# Shaping a nanobody against a MafI family immunity protein

The target, a MafI family immunity protein from Streptococcus: MILQCEALISEVVLEYKVSIPPADYNTINNYLAHGEWGLAFELLCTVLEQDEIRITSVNYEKLVKLGTYFEYDSILWDGIQIVYSK

The starting binder, a nanobody of 119 residues: QVQLQESGGGLVQAGGSLRLSCAASGISFSLTTVAWYRQTPGKQRERIAIIFIVGRIFYVDSVKGRFTISRDDAKNTMYLQMNSLIPEDTAVYYCNLEYHGSSGAQRFWGRGTQVTVSS

The target site combines hydrophobic side chains (L39, L43, Y69, F70, Y72, I75, L76) with acidic ones (E42, E49, E71, D73). At the start, the binder's CDR2 lies against the helices carrying target E42, E49 and I75. CDR3 follows target Y69 through Y72, where a helix runs into a loop, and binder framework residue R47 forms a salt bridge with target D73.

Residues are numbered sequentially along each chain, without an antibody numbering scheme. All structures and effects of swaps are computed predictions rather than measurements. Each mutant is built on, and compared with, the best design so far, called the template.

## V54T + Y99S + G101A + S102R

V54T + Y99S + G101A + S102R weakens predicted binding. In the template, V54 rests against target E42, L43 and T46, and the backbone of binder S102 hydrogen-bonds to target Y69. Threonine may be too polar for the valine's place, but the mutant has no reliable bound structure to check.

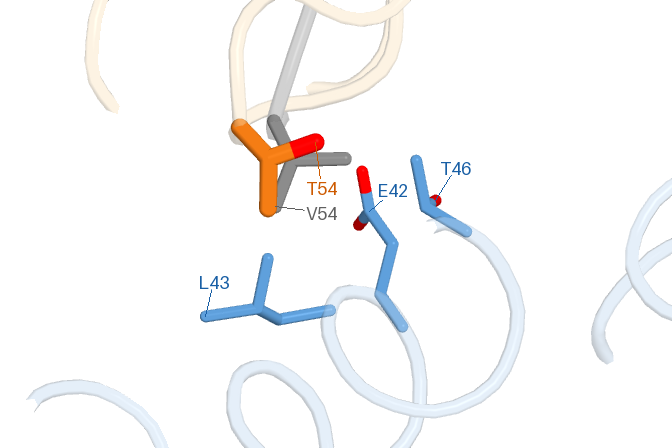
V54T beside target E42, L43 and T46, with the old side chain gray, the new one orange and target residues blue. In every panel, a dashed line is a polar contact in that particular model; the discussion ignores those that don't recur across predictions.

## G101S + A105L

Predicted binding is also weaker with G101S + A105L. Binder G101 grazes target F70, while A105 lies against target E71. Larger side chains might crowd CDR3 or alter its bend, though the mutant's position is too uncertain to tell.

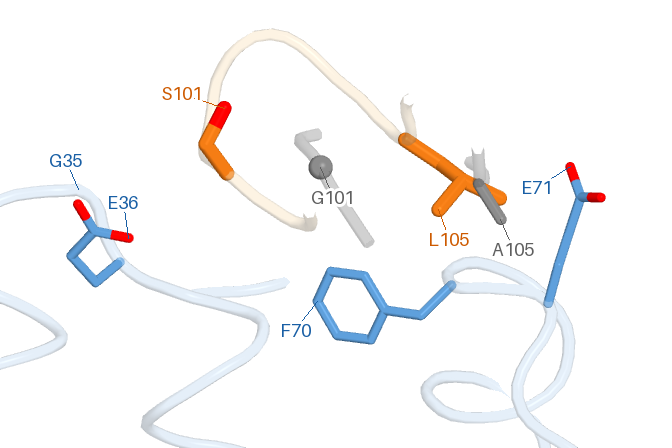
A105L and G101S near target G35, E36, F70 and E71.

## R56Q + F58K

R56Q + F58K gives stronger predicted binding and becomes the template. The salt bridge to target E49 passes from binder position 56 to 58. K58 also keeps the phenylalanine's contact with target I75, while Q56 only brushes the surface.

Lysine plausibly suits this spot because its hydrocarbon stem can lie on isoleucine while its charged tip reaches glutamate. The binder also shifts, bringing its R47 and I50 onto target I75 and drawing its F52 off target E42 and Y72, so the cause may be more widely spread.

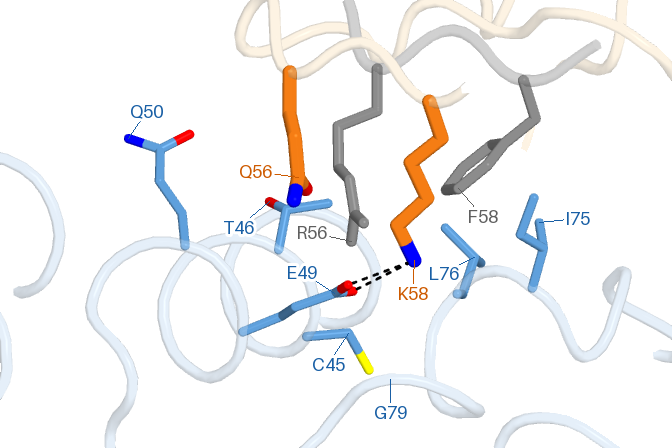
R56Q and F58K with target T46, E49, Q50 and I75.

## F29I + I53T + Y99R + S102D

With F29I + I53T + Y99R + S102D, predicted binding strengthens, and all four swaps carry forward. T53 keeps the backbone hydrogen bond to target E42 and now leans on target L39. D102 lies against target W37, as serine did. R99 gives up the tyrosine's hydrogen bond to target E36, and position 29 has no lasting contact before or after.

The binder moves again: its F52 returns to target E42 and Y72, and its V54 backbone gains a hydrogen bond to target E42. This reseating of CDR2 may explain the gain, but no single swap can be credited.

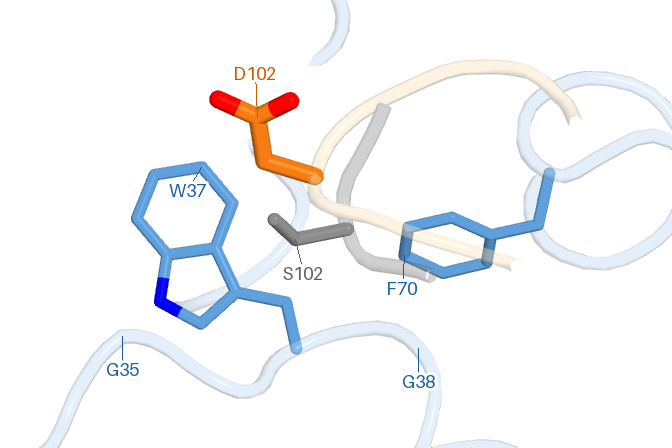
S102D beside target G35, W37, G38 and F70.

## F52L + V54L + G101D

F52L + V54L + G101D makes predicted binding much weaker. F52 nestles among target E42, Y72, I75 and L76, whereas L52 only skims E42 and L76. Binder L54 preserves the valine's contacts, and D101 finds no stable partner. Losing the broad aromatic ring is the likeliest cause, although another acid near an acidic site could contribute.

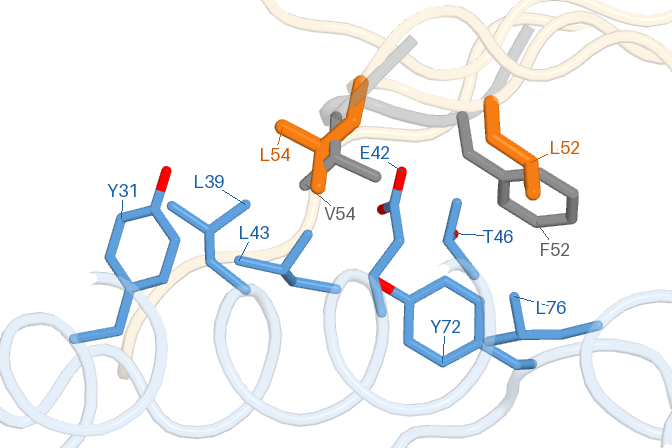
V54L and F52L among target E42, L43, Y72 and L76.

## T33V + T53V + E98D

T33V + T53V + E98D strengthens predicted binding, making this the new template. V53 retains the contact with target L39 and the backbone bond to target E42, and adds packing against E42. Valine has threonine's shape with a methyl in place of the hydroxyl, which may suit the neighboring leucine. Binder position 33 stays marginal, D98 loses a faint contact with target E71, and binder K58 loses a hydrogen bond to the target I75 backbone. Position 53 offers the clearest explanation, but it is not tested alone.

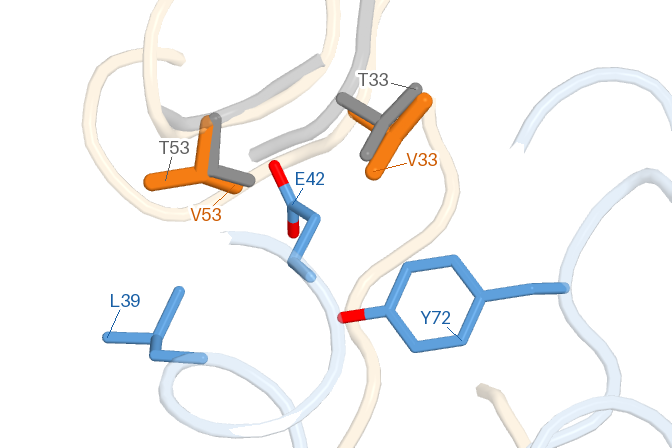
T53V and T33V with target L39, E42 and Y72.

## G101K + S103L + A105V + R107L

Predicted binding is far weaker after G101K + S103L + A105V + R107L, and no dependable complex emerges. In the template, S103 rests on target Y69, while binder A105 and R107 both hydrogen-bond to target E71. Leucine cannot replace arginine's side-chain bond, and the added bulk elsewhere may distort the loop.

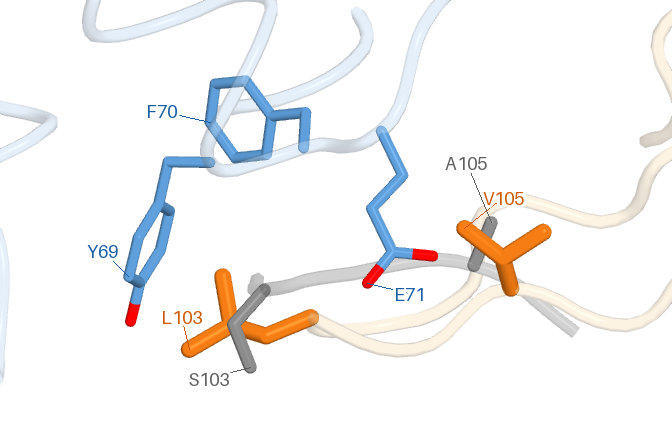
A105V and S103L along target Y69, F70 and E71.

## F52I + H100I

F52I + H100I sharply weakens predicted binding, leaving the binder's placement unresolved. Binder H100 normally lies on target Y72 and hydrogen-bonds to the target F70 backbone. Isoleucine has neither a flat ring nor a polar side chain. With the F52 ring gone too, both CDR2 and CDR3 probably lose an anchor.

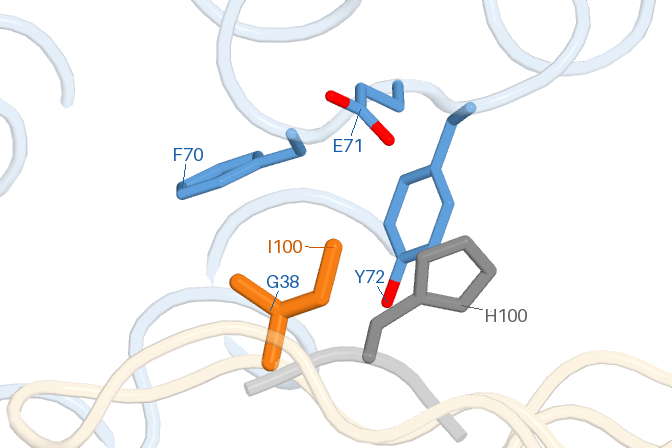
H100I near target G38, F70, E71 and Y72.

## G101L + S103P + R107I

For G101L + S103P + R107I, predicted binding is much weaker. L101 gains packing on target G38, L39 and Y72, and CDR2 picks up hydrogen bonds. However, P103 and I107 disengage, and binder H100, G104 and A105 lose their hydrogen bonds to target F70, Y69 and E71, respectively. New hydrophobic contact apparently cannot repay the loss of this network.

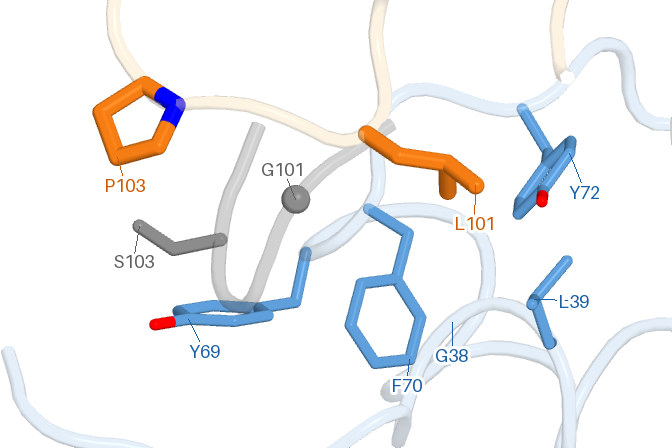
G101L and S103P with target G38, L39, Y69 and Y72.

## S103T + G104Y

S103T + G104Y leaves predicted binding far weaker. Position 103 stops resting on target Y69, the backbone-to-backbone bond between position 104 and that tyrosine disappears, and binder A105 loses its bond to target E71. The new Y104 makes only glancing contact. Glycine can adopt backbone angles that other residues resist, and the loop may need that freedom here.

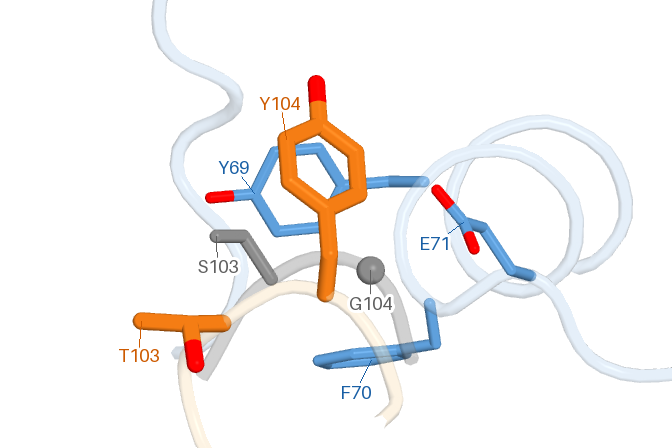
G104Y and S103T beside target Y69, F70 and E71.

## G101N + S103W

The G101N + S103W mutant has weaker predicted binding. N101 grazes target F70 just as glycine did. W103 gives up serine's fit against target Y69, and binder G104 loses its bond to the same residue. A small side chain at 103 may help the neighboring backbone approach closely.

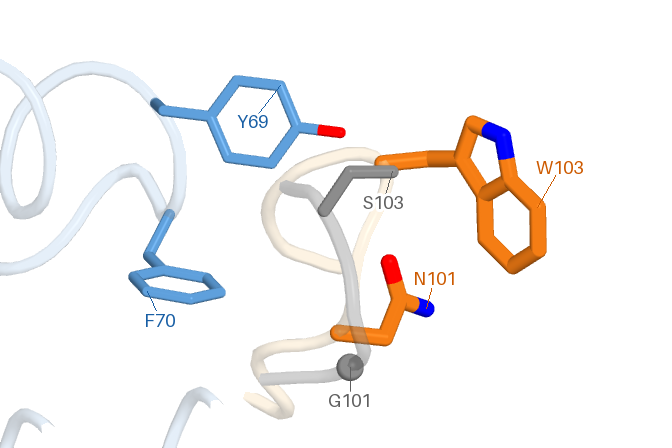
S103W and G101N next to target Y69 and F70.

## I50L + F52D + Q56I + K58R

I50L + F52D + Q56I + K58R greatly weakens predicted binding and yields no trustworthy complex. In the template, I50 is peripheral, Q56 sits on target T46, and K58 pairs with target E49. Arginine at least conserves that charge. F52D is the chief suspect, since it would put an acid into a largely hydrophobic patch beside target E42.

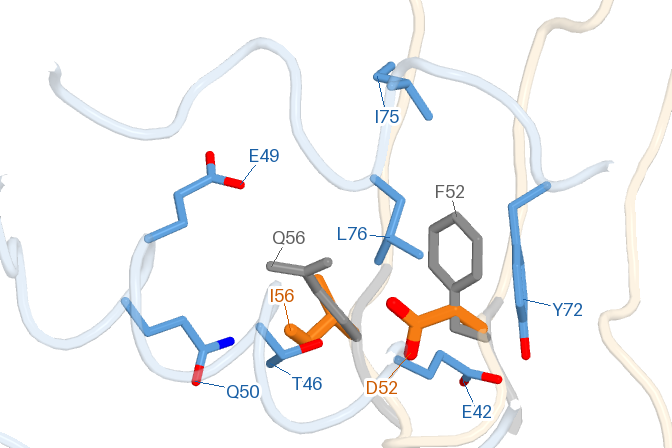
F52D and Q56I, laid onto the template's pose, near target E42, T46, Y72 and I75.

## V53T + H100Y + D102W + S103E

Much weaker predicted binding follows V53T + H100Y + D102W + S103E. Y100 still lies on target Y72 but lacks histidine's bond to the target F70 backbone, suggesting that a ring alone is insufficient. Binder E103 and G104 let go of target Y69, which W102 hardly reaches. T53 trades its packing for an extra hydrogen bond to target E42, and binder F52 slips off target Y72, so the losses span both loops.

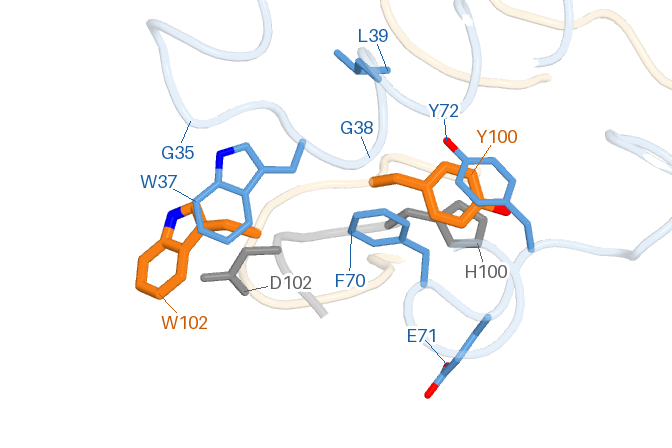
H100Y and D102W among target W37, F70, E71 and Y72.

## K58M + H100L + A105T

K58M + H100L + A105T is predicted to bind far more weakly, with no well-defined bound position. Methionine cannot form lysine's salt bridge to target E49, nor leucine histidine's bond to target F70. Both losses plausibly matter. Binder A105 bonds to target E71 through its backbone, so threonine's effect is harder to judge.

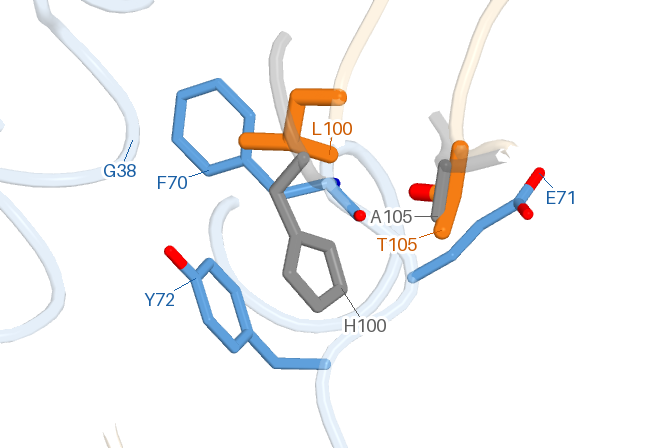
H100L and A105T, laid onto the template's pose, beside target F70, E71 and Y72.

## F52I + R107K

With F52I + R107K, predicted binding is much weaker and the docking is uncertain. The swaps preserve hydrophobicity and charge, which points to shape. Branched isoleucine may not cover target Y72, I75 and L76 as a ring does, and lysine may miss arginine's bond to the target E71 backbone.

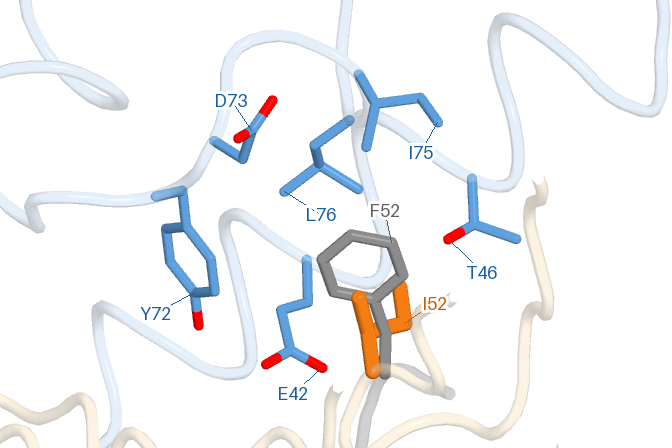
F52I among target E42, Y72, I75 and L76.

## G101T + G104P

G101T + G104P weakens predicted binding. T101 makes no persistent contact, and P104 loses glycine's backbone bond to target Y69. Binder A105 now touches target E71 without a hydrogen bond, although binder K58 regains one to target I75. Proline restricts the backbone and lacks an amide hydrogen, either of which could disturb this stretch.

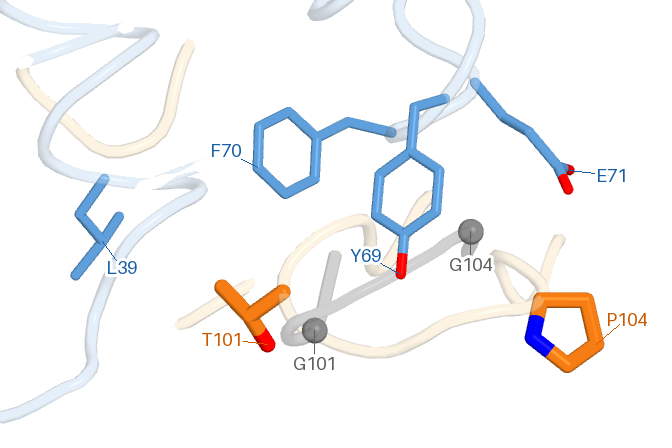
G104P and G101T with target L39, Y69, F70 and E71.

## I50L + D102E + S103D

Predicted binding comes out weaker for I50L + D102E + S103D. L50 stays peripheral. E102 gains a backbone bond to target Y69, and binder H100 gains a bond to the target E71 backbone. Against that, binder D103 and G104 lose their hold on target Y69. This loss, perhaps with repulsion between D103 and target E71, seems to outweigh the new bonds.

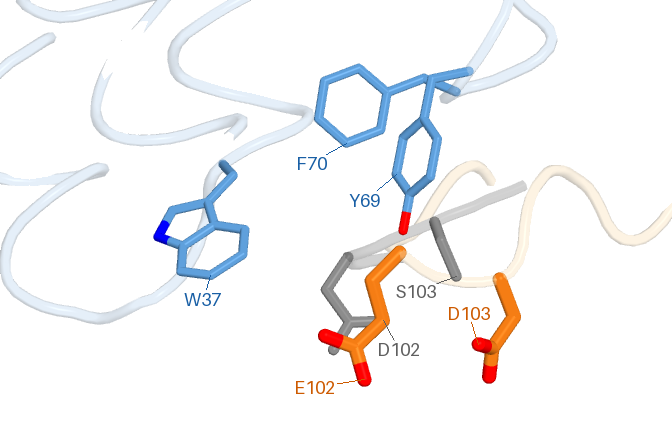
D102E and S103D near target W37, Y69 and F70.

## V54Y + H100Y + G101P

V54Y + H100Y + G101P produces far weaker predicted binding. Tyrosine may be too large for valine's place against target E42 and L43, while Y100 and a rigid P101 could disrupt the bond to target F70. Without a credible bound structure, the contacts cannot separate these possibilities.

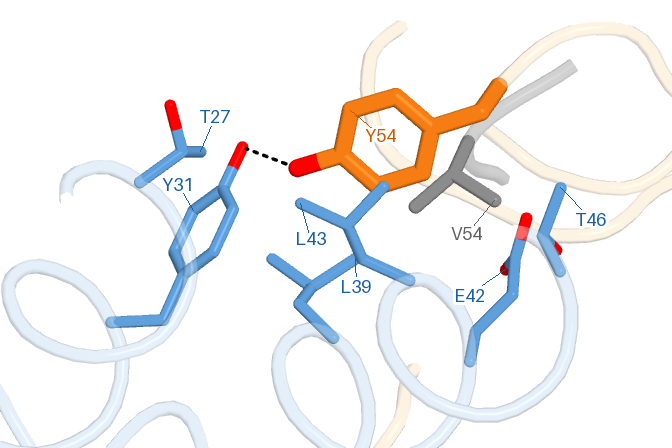
V54Y among target Y31, L39, E42, L43 and T46.

## F52K + Q56Y

F52K + Q56Y makes predicted binding much weaker. The binder shifts, and K52 exchanges the ring's contacts for packing on target T46, a salt bridge to target E49 and a bond to the target I75 backbone. Y56 spreads over target T46, E49 and Q50. Meanwhile binder V53 leaves target L39, V54 leaves target E42, and binder D98 approaches the like-charged target D73. The new contacts appear to come at the cost of CDR2's seating.

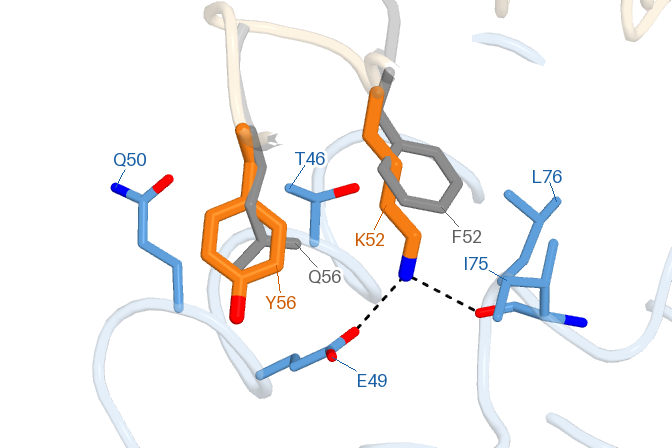
F52K and Q56Y near target T46, E49, Q50 and I75, with the old binder laid onto the new pose.

## The resulting design

The best design is the template formed by T33V + T53V + E98D. Relative to the start it carries F29I + T33V + I53V + R56Q + F58K + E98D + Y99R + S102D. Its predicted binding is much stronger, and its interface is modelled with confidence.

Its sequence: QVQLQESGGGLVQAGGSLRLSCAASGISISLTVVAWYRQTPGKQRERIAIIFVVGQIKYVDSVKGRFTISRDDAKNTMYLQMNSLIPEDTAVYYCNLDRHGDSGAQRFWGRGTQVTVSS

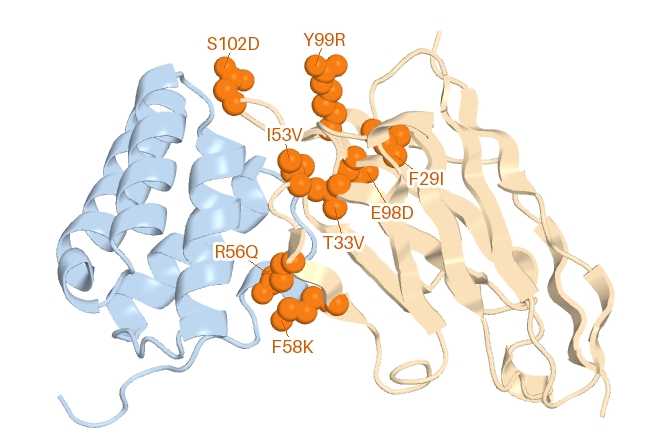
The whole final complex, with the target pale blue, the binder pale orange and side chains that differ from the start as orange spheres.

## What this target wants from a binder

Every mutant combines swaps, so preferences at single positions are inferences. In CDR2, the predictions favor phenylalanine at 52, covering target E42, Y72, I75 and L76. They favor compact valines at 53 and 54, which rest on target L39 and L43 while their backbones bond to target E42. Binder K58 and R47 supply positive charges for target E49 and D73 and also lie on target I75, with binder Q56 against target T46.

In CDR3, the predictions favor a close, hydrogen-bonded fit along target Y69 through Y72. On the binder, that means histidine at 100, arginine at 107, and small residues between them: G101, S103, G104 and A105.

They disfavor aliphatic or charged replacements for binder F52, swaps of H100 or R107, and bulk, proline or acids at the small CDR3 positions. Above all, the predictions favor keeping the hydrogen bonds to target E42 and Y69 through E71 over adding contacts that displace them.